Mutations of a minibinder against holo-[acyl-carrier-protein] synthase

A tyrosine, its broad ring tipped with a hydroxyl group, stood out among the largely aliphatic strand residues of the binding site on holo-[acyl-carrier-protein] synthase from Bacillota. Mutants of an 84-residue minibinder against this site were each compared with the template, the best design up to that point. All structures and binding effects described here were predicted by computation, and none was measured in a laboratory.

Target sequence: MRGIGVDIVDLDRLDIDNLHFVERILTVEEYQIFRMIHTQQRKLEFLGGRFAGKEAYLKAHHTGLGGIDFHDIQILNDETGCPYLNDKKAHISISHEKKYAIAFVVLEE

Starting binder sequence: MRVIIVEKSPGKYEITFEEGKDRKTYEVEAKTDKELAEKLRALLREALKFDDPRVLMKVAEGFVALLRMFGGGKRFEIGIKGHQ

A model of the two together, with the target as the first chain:
């Protein structure tokens, strides 16, 4: 199934101090970046963006990806700051608006 | 929730929101992508029970851009989850 996924995450519902929650969402490499962020608002935006992006990725597959863990999905930024997925057949956009993160993922055929 | 957008003819759309057994379908006319996004934003507000207009505008504009990228006159099915 090829598809498009969208997810909206309320940043106020994220618990950035709950290490088990954060580690469930972020890969090791993403977590290293997360730790270097020095403001709580920026940490919330980073975590929420990754959460929304990974949820959108799973939704784009429509029926879910059996056996795919959030740790199998990695979202990094290129030198211009644009997000990209470790799945090169998937394209992602992440934006923020007040207390929300919004992600779109589109799968190539 | 699933959002299904069908362009019936140029400028005429059928937009369906499905969640579980609940289904609502709207017929929409829009002469421009901007007009379509504005109307879709209003429908999303009700369907998602979510009323931040800037967030909804970003989502609606995203849907319209995707509709154009992947084919006008074709059926789109988009998975969406509202606020968490």
């Amino acid at each position: 199934m090829r598809g498009i996924g969208v997810d909206i995450v309320d940043l106020d519902r994220l618990d950035i101090d709950n290490l088990h929650f954060v580690e469930r969402i972020l890969t090791v490499e993403e977590y290293q970046i997360f730790r270097m962020i020095h403001t709580q608002q920026r940490k919330l935006e980073f975590l929420g963006g990754r959460f929304a992006g990974k949820e959108a990725y799973l939704k784009a597959h429509h029926t879910g990806l059996g056996g795919i863990d959030f740790h199998d999905i990695q979202i990094l930024n290129d030198e211009t700051g644009c997000p990209y997925l470790n799945d090169k057949k998937a394209h992602i956009s992440i934006s923020h608006e007040k207390k929300y993160a919004i992600a779109f993922v589109v799968l190539e055929e | 929730m699933r959002v299904i957008i069908v362009e019936k003819s140029p400028g005429k759309y059928e937009i369906t929101f499905e969640e579980g057994k609940d289904r609502k379908t709207y017929e929409v006319e829009a002469k421009t992508d901007k007009e379509l996004a504005e109307k879709l934003r209003a429908l999303l507000r009700e369907a998602l029970k979510f009323d931040d207009p800037r967030v909804l505008m970003k989502v609606a504009e995203g849907f319209v851009a995707l509709l154009r990228m992947f084919g006008g006159g074709k059926r789109f099915e988009i998975g969406i989850k509202g606020h968490q």

In the starting model, that tyrosine, target Y100, met binder F50, D52 and V55. The binder's second helix lay across the target's strands, from E97 to the nonpolar I4, F104 and V106, while its fourth strand made backbone hydrogen bonds with target I4 and V6.

1. F50A weakened the modelled interaction. In the template, this binder loop residue rested against target Y100, whereas the mutant could not be placed reliably on the target. Alanine keeps only a methyl group, so the loss of ring-to-ring packing was the likely cause.

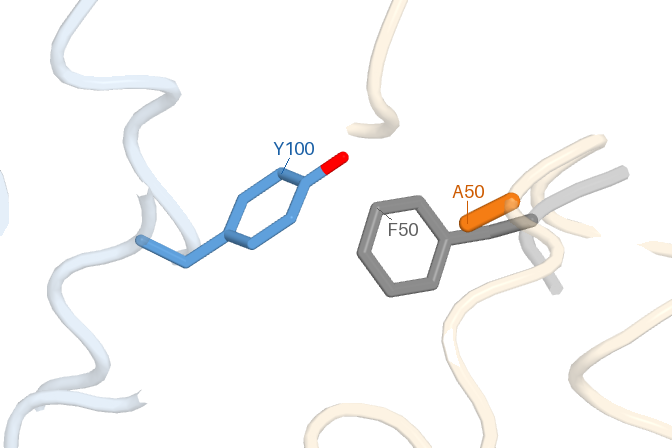
F50A beside target Y100, with the old side chain in gray, the new one in orange and the target in blue. Here and below, any dashes link polar atoms that lie close in one sampled model; the text follows the consensus of the predictions, so the two can differ.

2. The double mutant R2L and L48P underperformed in silico. Binder R2, in the first strand, had only grazed target H62, as L48 in the first helix had grazed target I8. No dependable complex emerged. Proline may have disrupted the helix, but its effect was not separated from that of R2L.

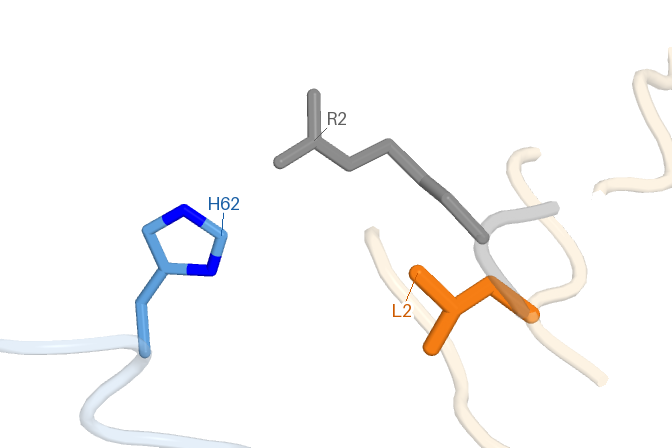
R2L in the binder, shown with target H62.

3. With L48E and F63R, the design was predicted to bind worse and had no well-defined position on the target. Binder L48 had been marginal to the interface, but F63, in the second helix, had covered target V6 and F104. A charge on that nonpolar patch was plausibly costly, although the glutamate may also have contributed.

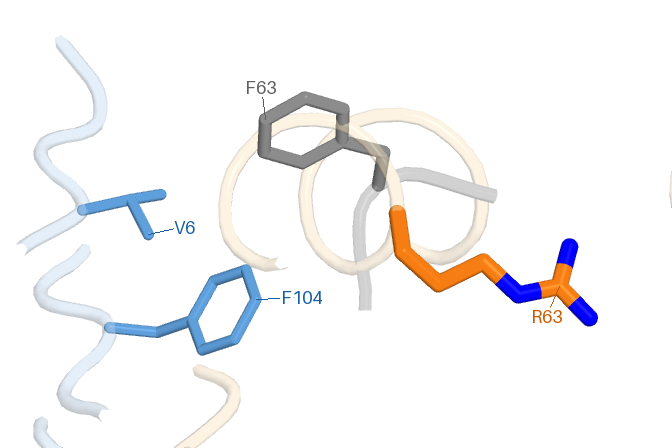
F63R with target V6 and F104, the mutant laid onto the earlier design's pose.

4. F50E was predicted to bind worse. The binder loop gave up the ring that had met target Y100, and the placement of the mutant was uncertain. Since neither alanine nor the longer, charged glutamate could stand in for phenylalanine, the position appeared to need nonpolar bulk.

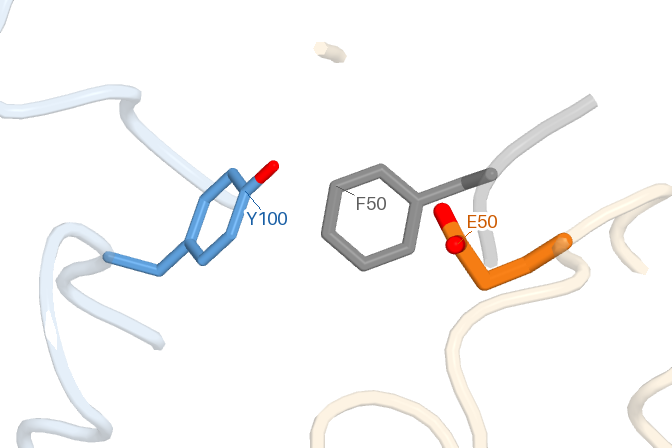
F50E in the binder, shown with target Y100.

5. H83N left the modelled interaction essentially unchanged and was not kept. The loop histidine had brushed target I8 and R13, and asparagine brushed only R13, so little was apparently at stake here in this template. Binder K81 also lost its backbone hydrogen bond to target V6, without evident cost.

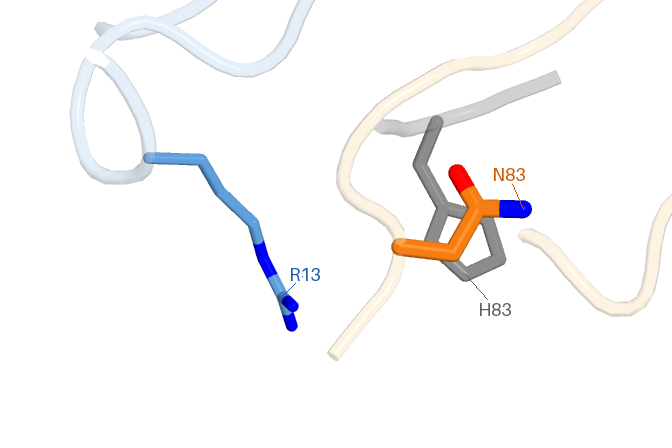
H83N with target R13, the old binder laid onto the new pose.

6. L66M performed on a par with the template in silico. In the binder's second helix, leucine had contacted target I4 and F104, and methionine reached V106 as well, while the backbone bond from binder K81 to target V6 disappeared. Either nonpolar side chain seemed to suit this greasy surface, and leucine stayed.

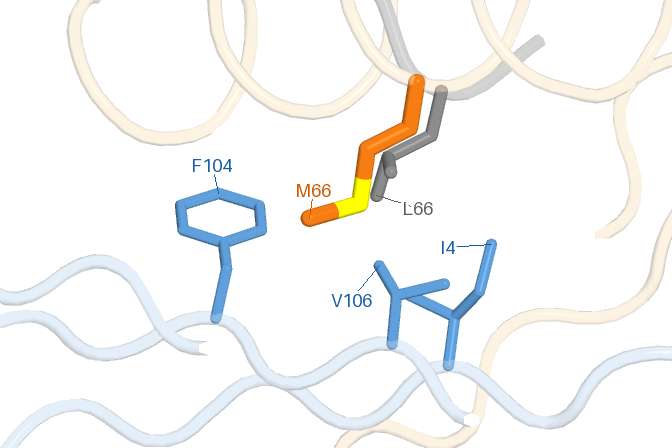
L66M among target I4, F104 and V106.

7. Together, V55M and I78L made the modelled interaction weaker. Binder V55, in the second helix, had nestled among target I8, E97, Y100 and I102, and I78, in the fourth strand, had lain against target I4. The mutant yielded no trustworthy arrangement. Methionine may have crowded its site, or leucine suited the strand less than a β-branched residue did.

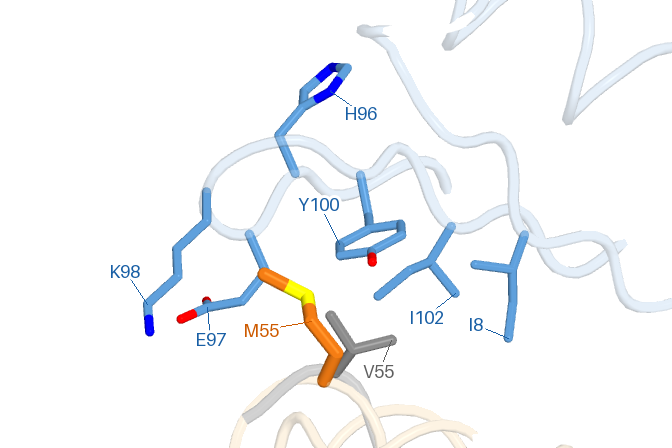
V55M with target I8, H96, E97, K98, Y100 and I102, the mutant laid onto the earlier design's pose.

8. G73K outperformed the starting design in silico and became the template. Neither glycine nor lysine at this position in the fourth strand touched the target consistently, and binder K81 lost its backbone bond to target V6. The contacts did not explain the gain.

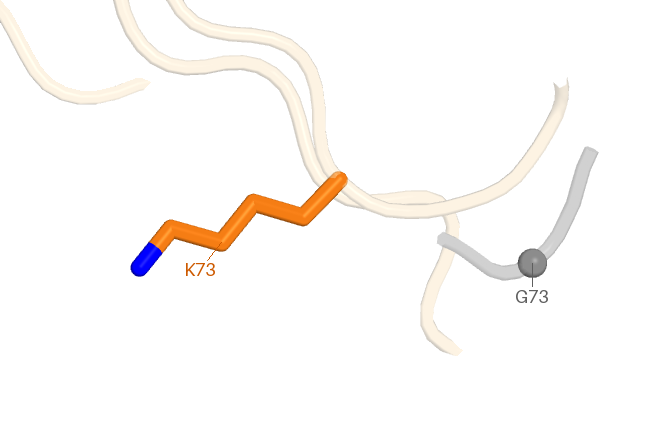
G73K, with the old binder laid onto the new pose and no target residue near enough to be drawn.

9. F76A gave a weaker modelled interaction than the new template. The phenylalanine, in the binder's fourth strand, had leaned on target I4, and with alanine no convincing binding mode was found. A methyl group was probably too small to maintain the nonpolar packing beside the paired strands.

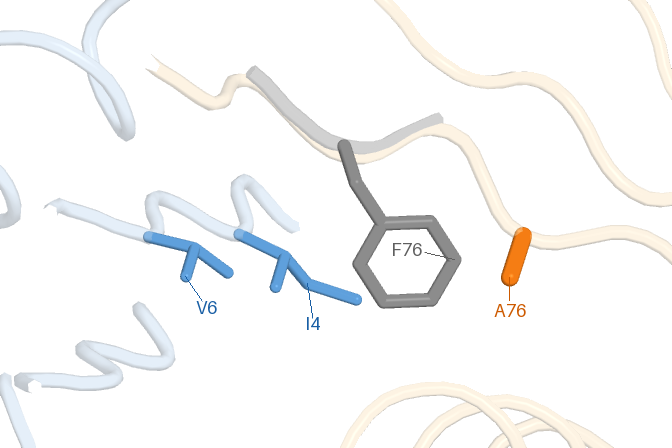
F76A with target I4 and V6, the mutant laid onto the earlier design's pose.

10. K81S was predicted to bind better and was carried forward. In the template, this loop lysine only skimmed target I8, V9 and D10. Serine formed a hydrogen bond to target D7 and backbone bonds with V6 and I8. Its small polar side chain may have let the loop lie closer and extend the strand pairing.

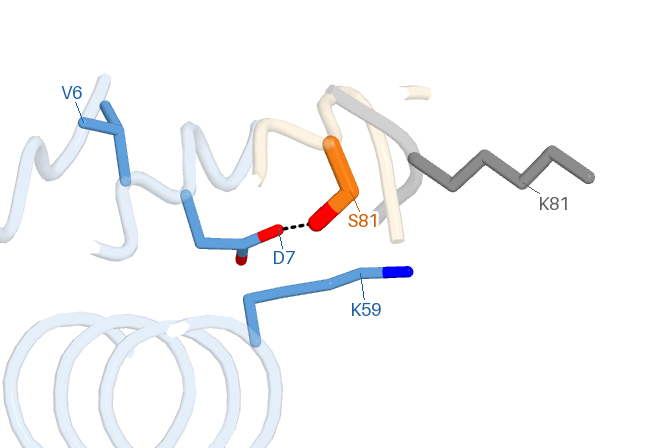
K81S with target V6, D7 and K59, the old binder laid onto the new pose.

11. V55L underperformed in silico and was set aside. Leucine touched the same target residues as valine, namely I8, E97, Y100 and I102, but other contacts shifted. Binder D52 left target Y100, binder V59 moved from target I8 to I102, and binder L66 and F70 reached target V106 and R2, respectively. The larger side chain probably nudged the helix out of its preferred seat.

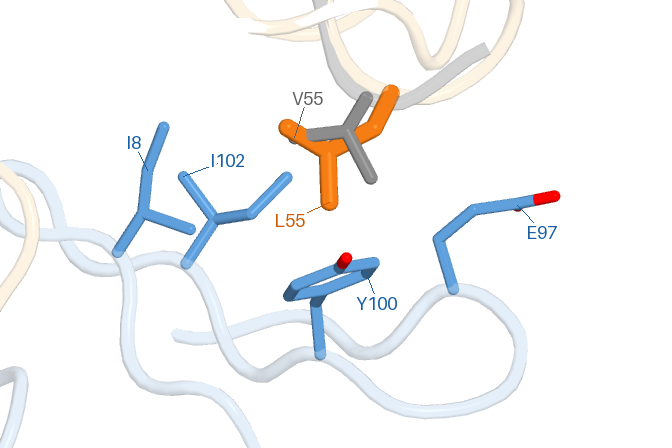
V55L among target I8, E97, Y100 and I102.

12. R54K made no appreciable difference to predicted binding, and arginine was retained. On the binder's second helix, lysine still lay against target E97 but lacked arginine's salt bridge to it. That ion pair therefore seemed to contribute little, as is common where water competes for the charges.

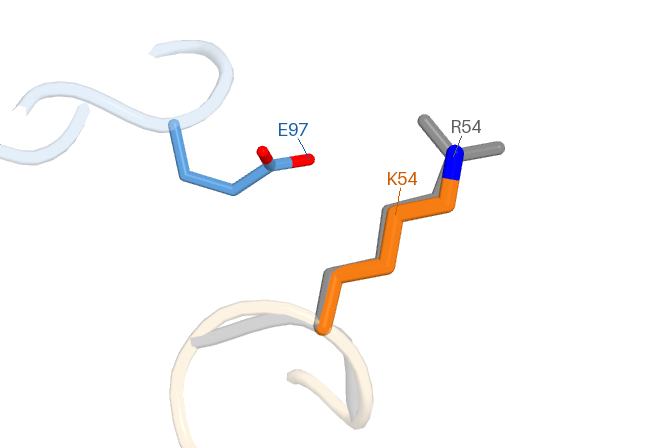
R54K in the binder, shown with target E97.

13. G82E made the modelled interaction far stronger and entered the template. The loop glycine had lightly touched target D7 and I8, and glutamate made equally faint contact with target R13 and F51. Elsewhere, binder E77 gained a backbone bond with target I4, binder L66 reached target V106, and binder K74 came near the like-charged target R2. Attraction to R13 may have helped, but the glutamate's own contacts hardly accounted for so large a gain, which perhaps reflected a resettling of the strand.

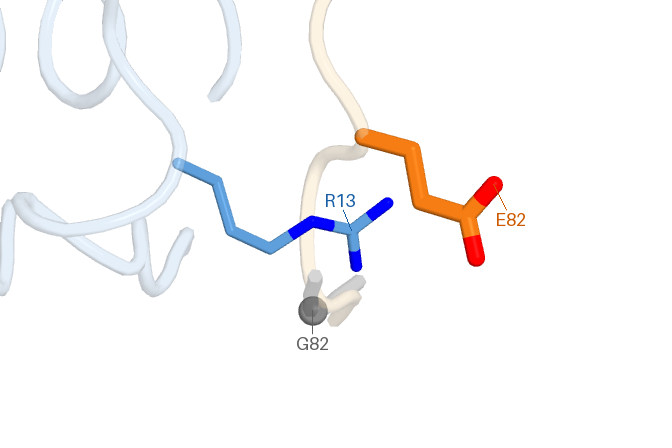
G82E with target R13, the old binder laid onto the new pose.

14. With K74I, the design was predicted to bind better, and the mutation was kept. Lysine in the fourth strand had held a positive charge near target R2, whereas isoleucine settled against target I4. Binder F70 also gained contact with I4, and binder K73 with target M1. Exchanging repulsion for a nonpolar, strand-favoring side chain was a plausible source of the benefit.

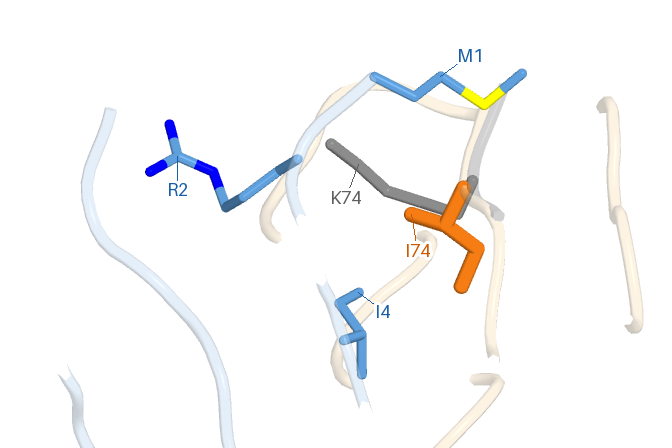
K74I beside target M1, R2 and I4.

15. The pair D52K and F76V outperformed the template in silico, and both were adopted. In the binder loop, lysine rested on target Y100 as aspartate had. In the fourth strand, valine contacted target V6 in addition to I4. Position 76 thus needed no ring in this template, and valine may have supplied bulk that alanine had lacked, but neither mutation could be credited alone.

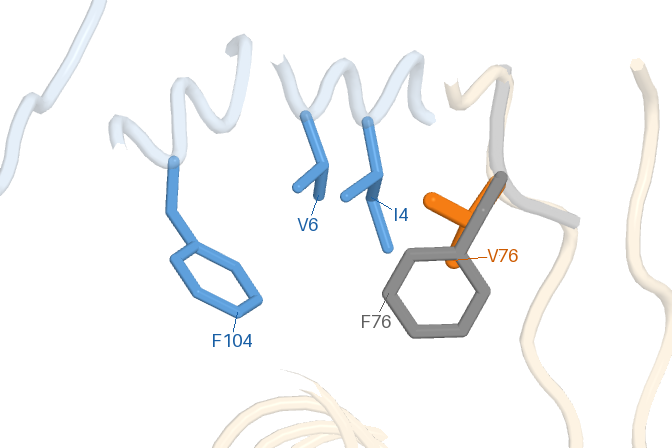
F76V beside target I4, V6 and F104.

16. F50L was predicted to bind about as well as the template, which stayed unchanged. Leucine preserved the loop's packing against target I8 and Y100, although binder H83 no longer lay against target R13. Set beside the earlier alanine and glutamate mutants, this suggested that nonpolar bulk mattered more than aromaticity.

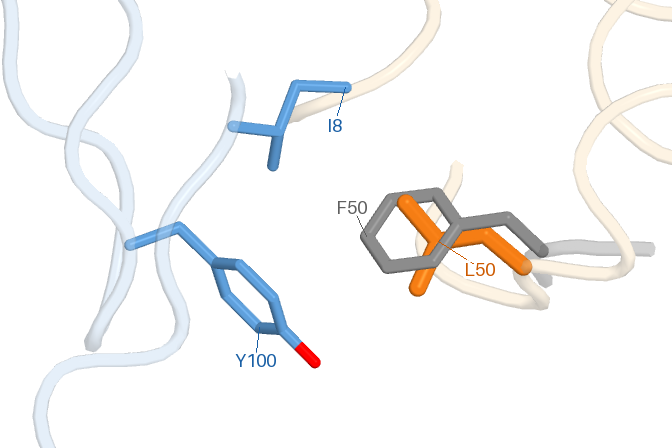
F50L beside target I8 and Y100.

17. Combining V55K with F70D weakened the modelled interaction. Both second-helix residues formed salt bridges, K55 with target E97 and D70 with target R2. However, position 55 lost target I8, and position 70 lost target I4 and V106. Binder R54 also parted from target E97, and binder F63 from target V6. The new ion pairs apparently could not repay the lost packing, though each mutation's share was unknown.

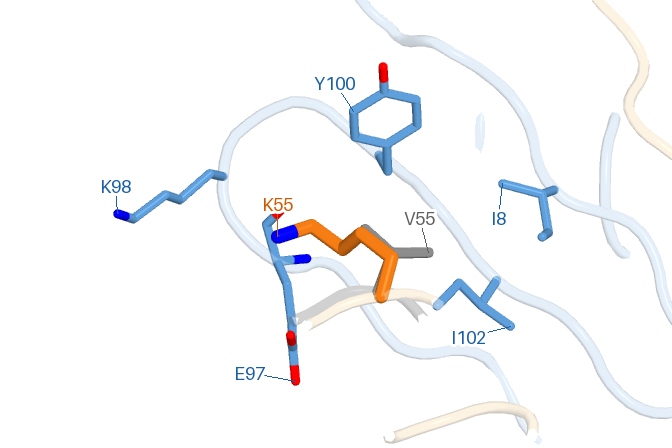
V55K among target I8, E97, K98, Y100 and I102.

18. G62H with H83F roughly matched the template in silico, and neither was kept. In the second helix, histidine pressed on target F104, which glycine had scarcely reached. In the loop, phenylalanine added target V9 and F51 to the contacts with R13, L14 and F21, but gave up a hydrogen bond to the R13 backbone. Binder F63 and L66 lost target F104, and binder V59 lost target I8, so gains and losses may have cancelled.

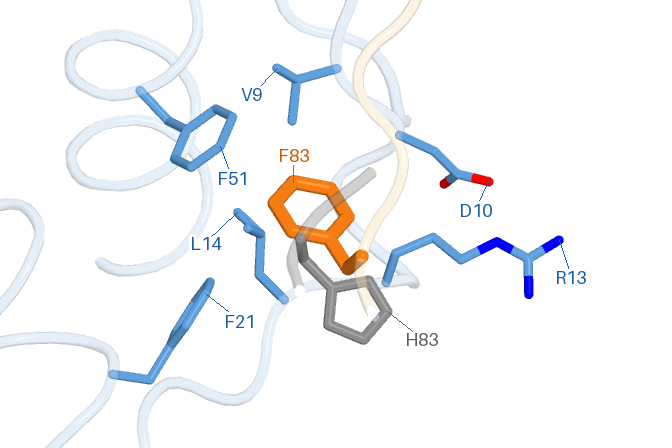
H83F among target V9, D10, R13, L14, F21 and F51.

The best design overall was mutant 15, which carried D52K, G73K, K74I, F76V, K81S and G82E. It was predicted to bind far better than the starting design, and its interface was modelled with confidence.

Final binder sequence: MRVIIVEKSPGKYEITFEEGKDRKTYEVEAKTDKELAEKLRALLREALKFDKPRVLMKVAEGFVALLRMFGGKIRVEIGISEHQ

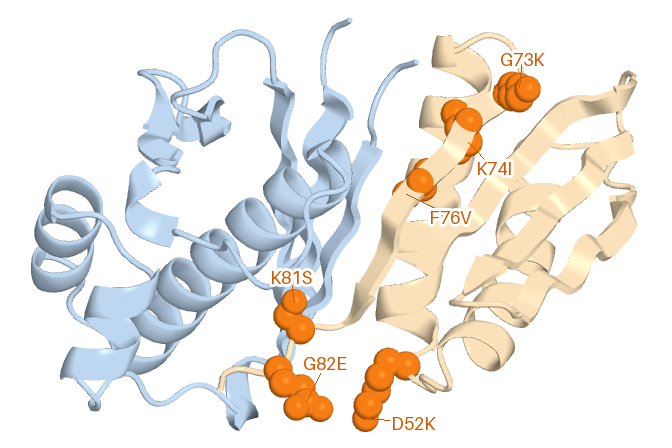
The whole final complex, with the target in pale blue, the binder in pale orange and the side chains that differ from the start as orange spheres.

The predictions favored a binder that paired a strand with the target's I4 to I8 segment. In the final model, binder E77, G79 and S81 supplied the backbone bonds, with E77 in the place first held by G79. Nonpolar, β-branched side chains at binder positions 74, 76, 78 and 80 covered target I4, V6 and I8. Serine was preferred to lysine at binder position 81, beside target D7. Glutamate at 82 was strongly favored over glycine, and lysine at 73 was also favored, though for reasons the contacts left unclear.

Alongside the strand, the predictions favored a bulky nonpolar residue at binder position 50 against target Y100, a compact valine at 55, and a hydrophobic helix face at 63, 66 and 70 over target I4, V6, F104 and V106. Binder positions 54 and 83 tolerated the replacements tried. The changes to avoid were alanine at 50 or 76, glutamate at 50, a larger side chain at 55 and a positive charge at 74 near target R2. On the evidence of double mutants alone, the predictions also disfavored proline in the first helix and charges on the hydrophobic helix face, even when those charges formed salt bridges.